# Interface mutations in a nanobody against Group-specific protein

Target, Group-specific protein: MIIVDGSWTFDTDLMIQYAEKDERTSYERDMLNQFRKYSYWRYCQIRDCVNPRKCKRLKLNDVRERLEEEEENLIFTTDILKISNEEVFFILDFIETYFELVS

Starting nanobody, numbered sequentially: QVQLQESGGGLVQAGGSLRLSCAASEHISRRYPMGWFRQAPGKEREFVAAIRWSGGSTYYADSVKGRFTISRDNAKRTQYLQMSSLKPEDTAVYYCAAVFGLSRSGRNAKVLYWGQGTQVTVSS

Predicted complex (target, then binder):
Amino acid sequence: MIIVDGSWTFDTDLMIQYAEKDERTSYERDMLNQFRKYSYWRYCQIRDCVNPRKCKRLKLNDVRERLEEEEENLIFTTDILKISNEEVFFILDFIETYFELVS
Amino acid sequence: QVQLQESGGGLVQAGGSLRLSCAASEHISRRYPMGWFRQAPGKEREFVAAIRWSGGSTYYADSVKGRFTISRDNAKRTQYLQMSSLKPEDTAVYYCAAVFGLSRSGRNAKVLYWGQGTQVTVSS
Repeated sequence: MIIVDGSWTFDTDLMIQYAEKDERTSYERDMLNQFRKYSYWRYCQIRDCVNPRKCKRLKLNDVRERLEEEEENLIFTTDILKISNEEVFFILDFIETYFELVS
Repeated sequence: QVQLQESGGGLVQAGGSLRLSCAASEHISRRYPMGWFRQAPGKEREFVAAIRWSGGSTYYADSVKGRFTISRDNAKRTQYLQMSSLKPEDTAVYYCAAVFGLSRSGRNAKVLYWGQGTQVTVSS
């Protein structure tokens, strides 16, 4: 999957490969860092789409459950953000898997 | 290097049971949802079941719900697919997989690693 964010173009297959490497070139490290920023920003937008009132703190698993339990939430989120179902679930898994490794 | 290793396939009578196992390297077993896909002769590979590392959430294709159970043993880095009430339609090559971007349907998940496949044949 190819994700475009302004002047940045991310190949999600490469982002996984870069995240899995023990040693990265400067280019790979810079691309991965930019994608981490993009992914966190998107995650926050996705989370907000399923929690408009912010009455509770939502964890990543709660966000995933809301998107999966009610088709309406996924449709609303993808329509508002103009991203695909594929990108939504990719972002959730990327944050869960690799943001902890960074943090 | 073998990253995913399946076992437990074979021939079984309709109505019977079979348990598939998939051993995963440490690198895979703690990071990615693990699951099973199957490919019947002349058909596309289809999602069967998956389980997340964290929280233990399970996902099933509609065609196998109530008959198949996926589980994991984290100490052994192994996942299991318990297949019960088997039908001739379940005849396929079953592939262990590590996936990314998993949703309830499993249709849009990217497969990062495939196993070699194990044959399951259900006779009448």

All structures here are predicted, and each effect on binding is computed from the modelled interface rather than measured.

## CDR2 and CDR3 against the acidic helices

The first candidate carries Y59R in CDR2, and predicted affinity decreases sharply relative to its parent, the starting design. Y59 lies against target E68. Arginine might seem a natural partner for that glutamate, but the mutant cannot be placed reliably on the target, so its contacts are unknown.

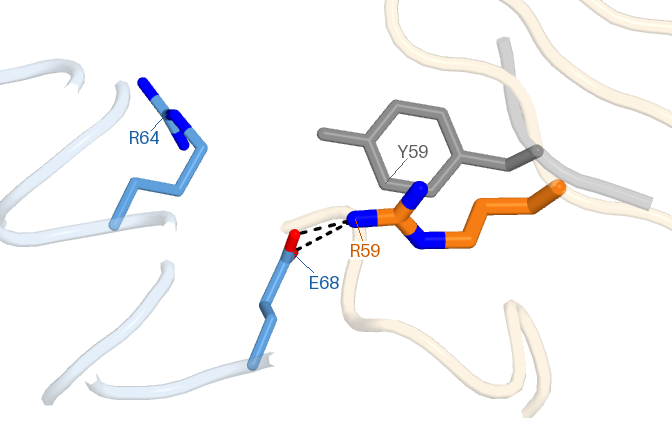
Y59R near target R64 and E68, with the old side chain in gray, the new one in orange and target residues in blue. Each close-up shows one of several predicted models, with close polar atoms joined by dashes; only those that persist from model to model count as bonds in the text.

Combining R52K in CDR2 with S103L and N108D in CDR3 lowers predicted affinity. In the parent, R52 forms salt bridges with target D93 and E96 despite the nearby positive charge of target R64. Binder S103 rests on target F89, and N108 grazes target N85 and E86. An aspartate there could be repelled, but the new binding geometry is too uncertain to single out any mutation.

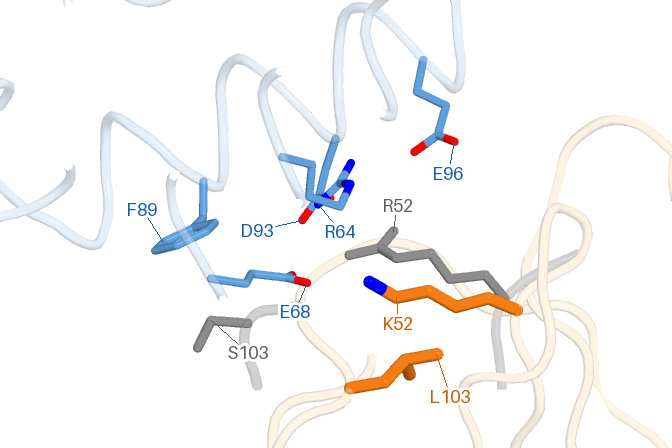
R52K and S103L with target R64, E68, F89, D93 and E96.

With K110Y in CDR3, predicted affinity decreases. Tyrosine keeps the lysine's packing against target D13 and I16 but cannot replace its salt bridge to D13, which suggests that the charge matters here. Binder R31 also loses its packing against target E20.

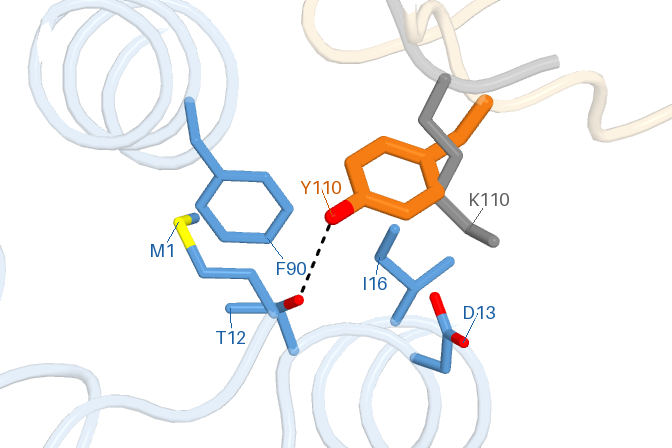
K110Y with target D13, I16 and F90.

The CDR2 mutation S54T leaves predicted affinity about the same. Serine only brushes target N61 and E96, whereas threonine hydrogen-bonds to E96. The added bond brings no evident benefit, and the starting design remains the parent.

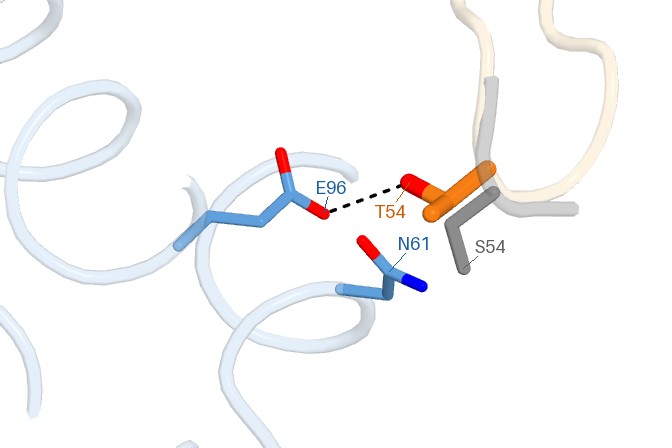
S54T with target N61 and E96.

## CDR1 near target E20 and T97

Y32L in CDR1 produces a large increase in predicted affinity and becomes the parent. The tyrosine hydrogen-bonds to target E20 and Y98, while the smaller, nonpolar leucine sits against target T97, and the nanobody shifts position. Binder H27 gains a hydrogen bond to target D22, S29 gains one to target E20, and L112 settles against E20. In exchange, R31 lets go of E20 and the G101 backbone loses its bond to target D93. The benefit may come from this reseating as much as from the leucine's own contact.

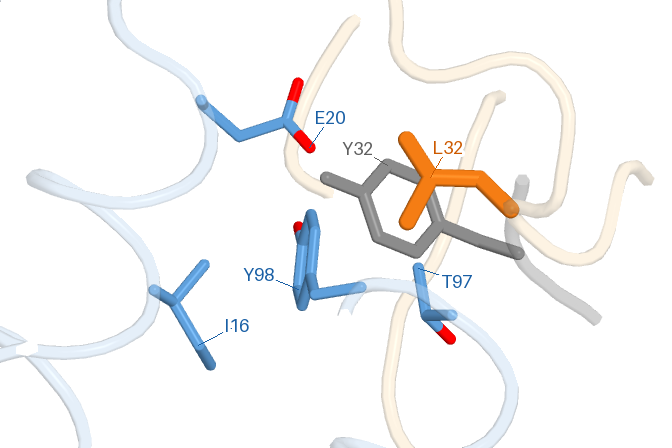
Y32L with target I16, E20, T97 and Y98.

## Polar contacts of CDR2 and CDR3

S54K in CDR2, together with S105R and R107P in CDR3, raises predicted affinity, and all three pass into the parent. Position 54, previously in marginal contact, now makes a backbone hydrogen bond to target N61. R105 bonds to the backbone of target E68, where serine had no stable partner. Neither residue at 107 engages the target steadily. Longer basic side chains may suit this acidic surface and proline may stiffen the loop, but their contributions cannot be separated.

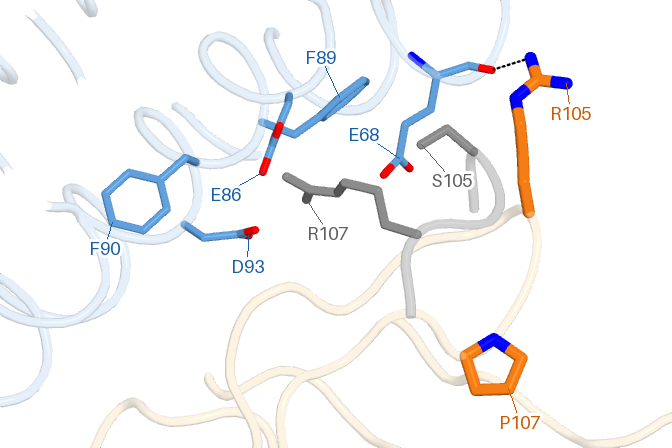
S105R and R107P with target E68, E86, F89, F90 and D93.

A candidate with W53S in CDR2 and V99I and K110R in CDR3 shows decreased predicted affinity. Binder positions 53 and 99 lack persistent target contacts before and after, and R110 preserves the salt bridge to target D13. Binder S29 loses its hydrogen bond to target E20, but contacts at the mutated sites do not explain the decline.

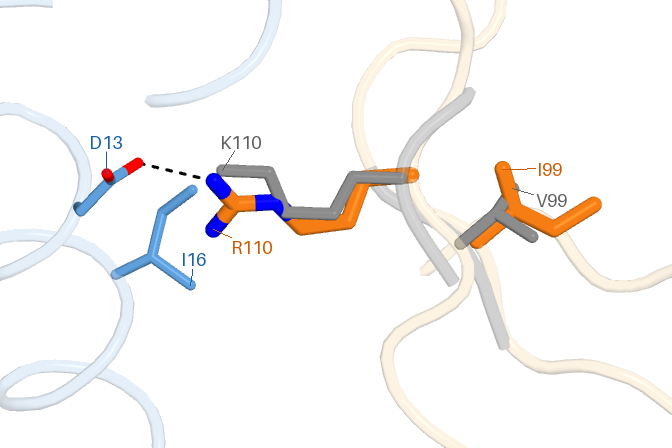
K110R and V99I with target D13 and I16.

K110R alone has no appreciable effect on predicted affinity and is not carried forward. Either basic residue pairs with target D13. The preceding decrease therefore probably involves W53S, V99I or the combination.

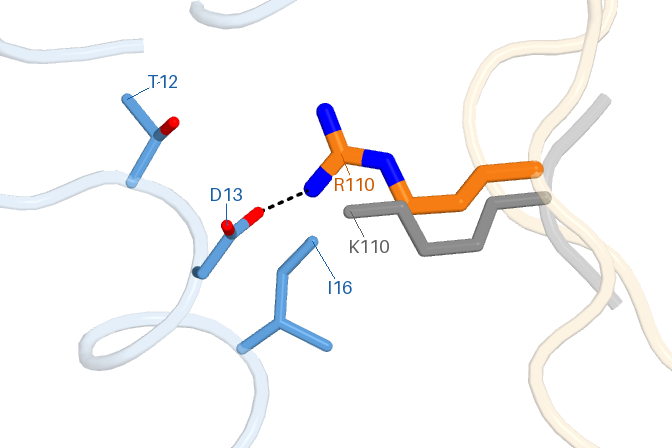
K110R with target T12, D13 and I16.

## The aromatic patch and its polar surroundings

Predicted affinity falls steeply when S29R in CDR1 joins F100I and K110Y in CDR3. Binder F100 lies among target I16, F90, D93, F94 and Y98, a largely hydrophobic and aromatic patch, of which isoleucine reaches only D93 and F94. Position 29 trades its hydrogen bond to target E20 for one to the backbone of target A19. Y110 touches I16 but gives up the salt bridge to target D13, and H27 loses its bond to target D22. Any of these losses could contribute.

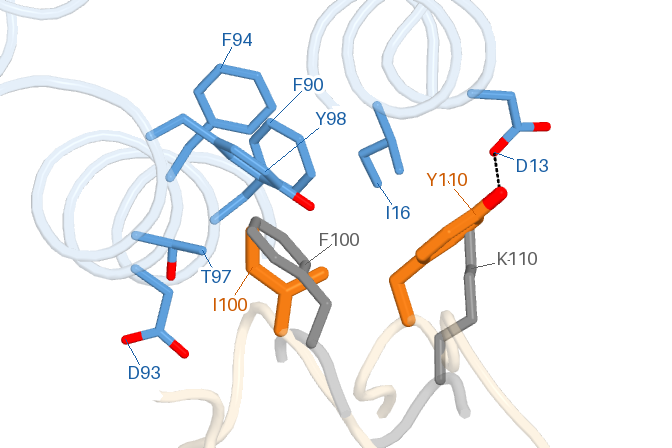
F100I and K110Y with target D13, I16, F90, D93, F94 and Y98.

The reversions L32Y and K54S, combined with R104K in CDR3, greatly decrease predicted affinity. Y32 again bonds to target E20 and Y98, and position 54 switches from target N61 to E96. K104 stays against target E68, with a backbone hydrogen bond in place of the arginine's salt bridge. Binder R31 reclaims E20, while S29 and Y113 lose their bonds to it and H27 loses its bond to target D22. This return toward the starting contacts fits the idea that tyrosine at 32 imposes a less favorable arrangement.

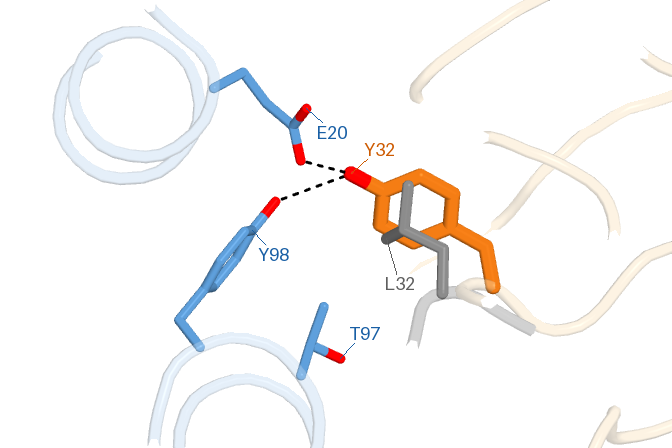
L32Y with target E20, T97 and Y98.

After S57R in CDR2, predicted affinity is essentially unchanged, and the parent stays. Serine has no lasting target contact, whereas arginine forms a salt bridge with target E65. The cost of desolvating and ordering a long side chain may cancel the attraction.

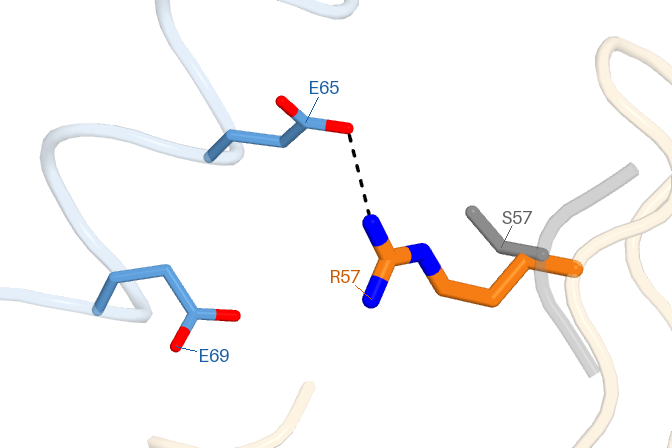
S57R with target E65 and E69.

S29R, G55R and F100Y, one in each CDR, bring a large decrease in predicted affinity. Y100 retains the phenylalanine's packing and adds hydrogen bonds to the backbone of target F90 and F94. R29 replaces the serine's hydrogen bond to target E20 with a salt bridge and also reaches target A19 and Y98. R55 finds no steady partner where glycine skimmed target N61. These mostly richer contacts do not explain the result, although binder H27 again loses its bond to target D22.

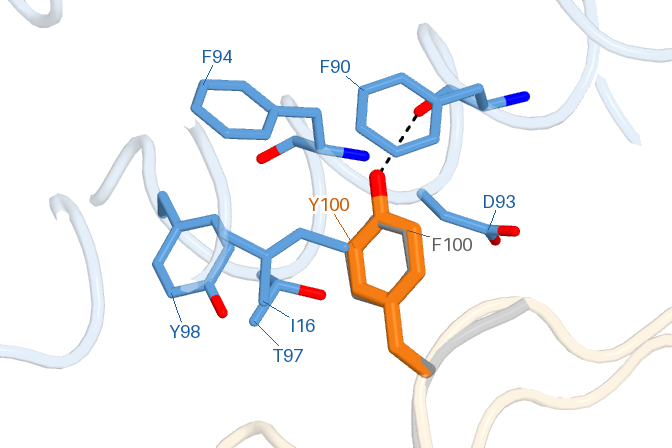
F100Y with target I16, F90, D93, F94, T97 and Y98.

## The middle of CDR3, with CDR1

Introducing S29G, R104M and R105Y strongly reduces predicted affinity. Glycine removes the hydrogen bond to target E20, and H27 loses its own to target D22. M104 still lies against target E68 but cannot form a salt bridge. Y105 keeps the bond to the E68 backbone, adds one to that of target L67, and packs against target E68, L74 and F89. The extra packing apparently fails to offset the disrupted CDR1 bonds, the loss of positive charge, or both.

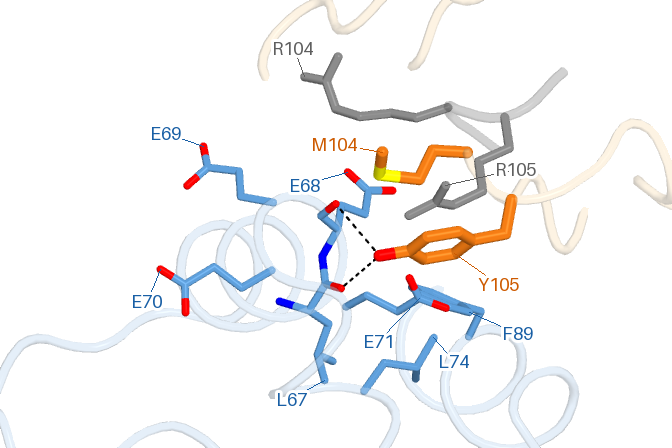
R105Y and R104M with target L67, E68, E69, E71, L74 and F89.

L102F in CDR3 decreases predicted affinity. Leucine makes only glancing contact with target R64 and D93, while the mutant bonds to D93 through the backbones of F102 and G101. Binder Y59 and F100 also gain contacts, with target E68 and T97 respectively, but H27 loses its bond to target D22. The bulkier ring may alter how the loops sit, at a cost to CDR1.

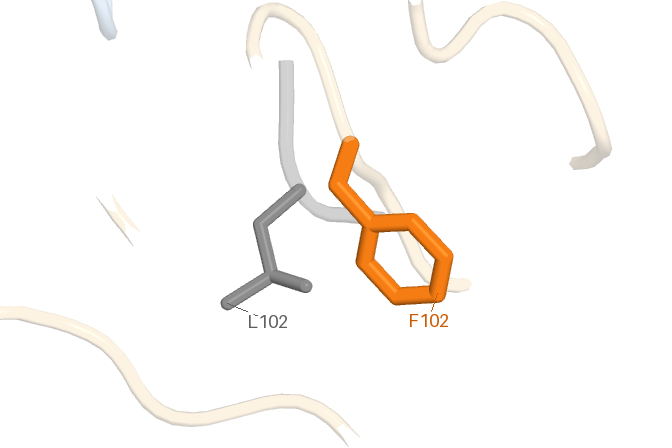
L102F, with no target residue near enough to be drawn.

For the candidate bearing L32M, W53H and R104K, predicted affinity is lower than the parent's. Methionine rests on target T97 as leucine does, and position 53 still has no stable contact. K104 remains against target E68 but moves its salt bridge to target E69. Binder S29 also changes partners, from target E20 to the backbone of T97. No single cause stands out.

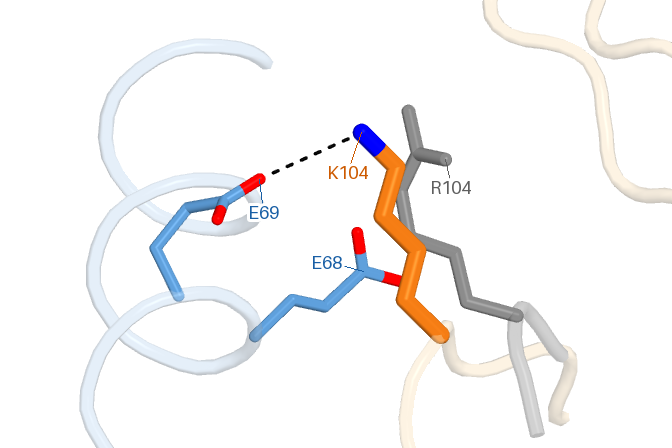
R104K with target E68 and E69.

S29T, F100V and L102T together cause a steep drop in predicted affinity. They alter the serine that bonds to target E20, the ring that covers the aromatic patch, and a leucine with little contact. No dependable model of the complex emerges. Valine is plausibly too small for the patch, though its effect is not isolated.

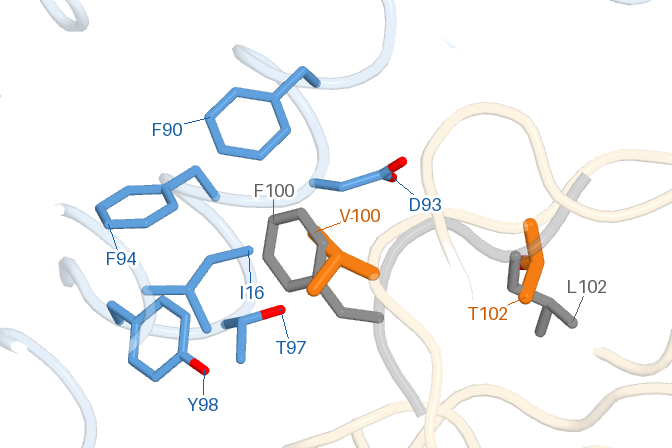
F100V and L102T with target I16, F90, D93, F94, T97 and Y98.

## The loop flanks and charged contacts

P33A in CDR1, with V99I and K110R in CDR3, increases predicted affinity, and this candidate becomes the parent. Binder positions 33 and 99 make no steady target contact in either form, and R110 maintains the salt bridge to target D13. The changes appear elsewhere: F100 gains packing against target T97, binder S103 meets target R64, and R105 forms a salt bridge with target E71, while R52 loses its bridge to target D93. An indirect adjustment of loop shape seems likely. Because V99I and K110R accompanied a decrease when paired with W53S, P33A may be important, but it is not tested alone.

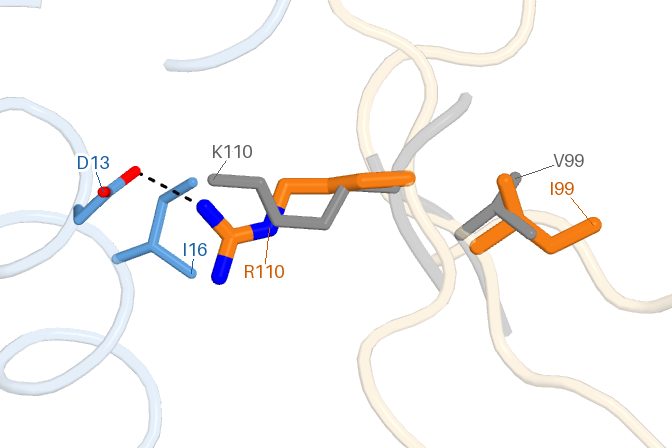
K110R and V99I with target D13 and I16.

With I28R in CDR1, R52S in CDR2 and Y113G in CDR3, predicted affinity decreases greatly. Isoleucine scarcely reaches target E20, whereas R28 forms salt bridges with target E20 and D22. However, S52 gives up the bridge to target E96, and G113 loses the tyrosine's hydrogen bond and packing with E20. The nanobody moves, and H27 parts from D22. The new charge pairs, and any relief from moving a positive charge away from target R64, seem insufficient to compensate.

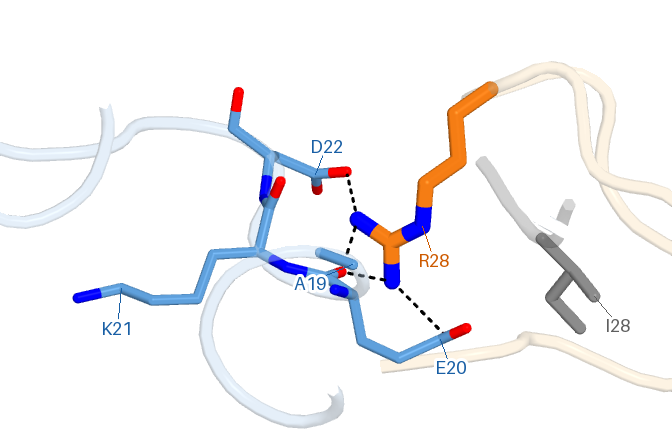
I28R with target A19, E20, K21 and D22, with the old binder superimposed on the new pose.

The CDR3 mutations R104V, R105N and N108H yield a large decrease in predicted affinity. V104 loses the arginine's light contact with target E68 and E69, and N105 loses both the packing against E68 and the salt bridge to target E71. Where N108 bonds to the backbone of target E86 and lies against target F90, histidine packs against E86 and target F89. Binder S103 and P107 also lose packing. Removing positive charge beside the glutamates is a plausible contributor.

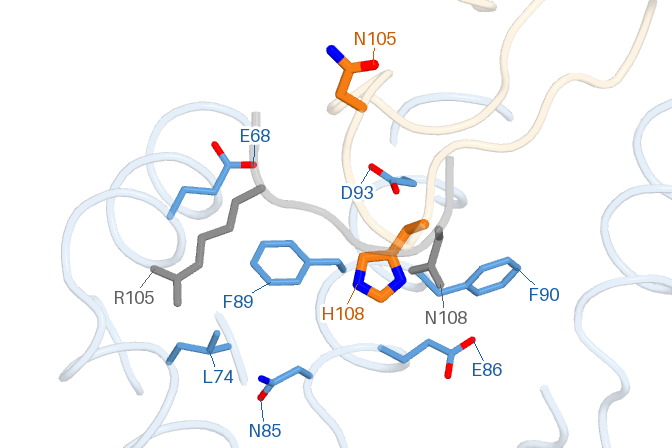
N108H and R105N with target E68, L74, E86, F89 and F90.

## The resulting interface

The best design carries Y32L, P33A, S54K, V99I, S105R, R107P and K110R. Its predicted affinity is far higher than that of the starting nanobody, and its interface is modelled with confidence.

Final sequence: QVQLQESGGGLVQAGGSLRLSCAASEHISRRLAMGWFRQAPGKEREFVAAIRWKGGSTYYADSVKGRFTISRDNAKRTQYLQMSSLKPEDTAVYYCAAIFGLSRRGPNARVLYWGQGTQVTVSS

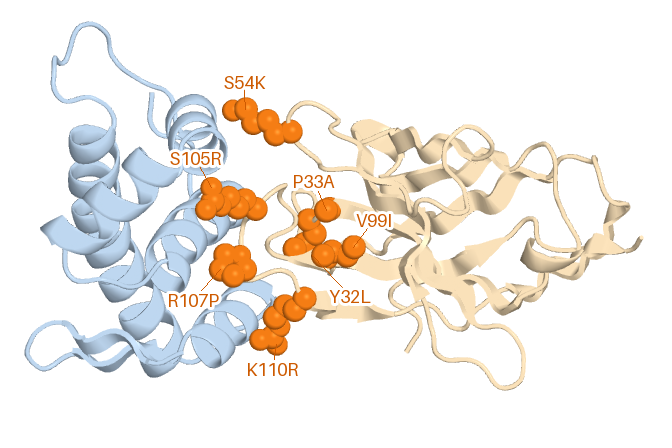
The whole final complex, with the target in pale blue, the binder in pale orange and side chains that differ from the start as orange spheres.

The predictions favor a hydrophobic center surrounded by basic and hydrogen-bonding residues. At the center, binder F100 covers target I16, F90, D93, F94, T97 and Y98. Every candidate that replaces it fares much worse, although each also carries other mutations. The clearest single gain comes from leucine in place of tyrosine at binder position 32, against target T97. In the resulting arrangement, H27 hydrogen-bonds to target D22, and S29 and Y113 to target E20.

Around this center, the models favor lysine or arginine at binder position 110 for target D13. The best design also pairs R52 with target E96 and holds R104 and R105 beside the target glutamates from E68 to E71, while P107 and N108 lie along target E86, F89 and F90. Support for these residues comes from combined mutations.

The predictions argue against tyrosine at binder position 32 or 110, arginine at 59 and phenylalanine at 102. They also suggest avoiding changes that break the CDR1 bonds to target E20 and D22, a recurring feature of poorer candidates. Extra polar contacts, such as those from S54T and S57R, do not by themselves raise predicted affinity, so a new contact is best judged by what it does to the rest of the interface.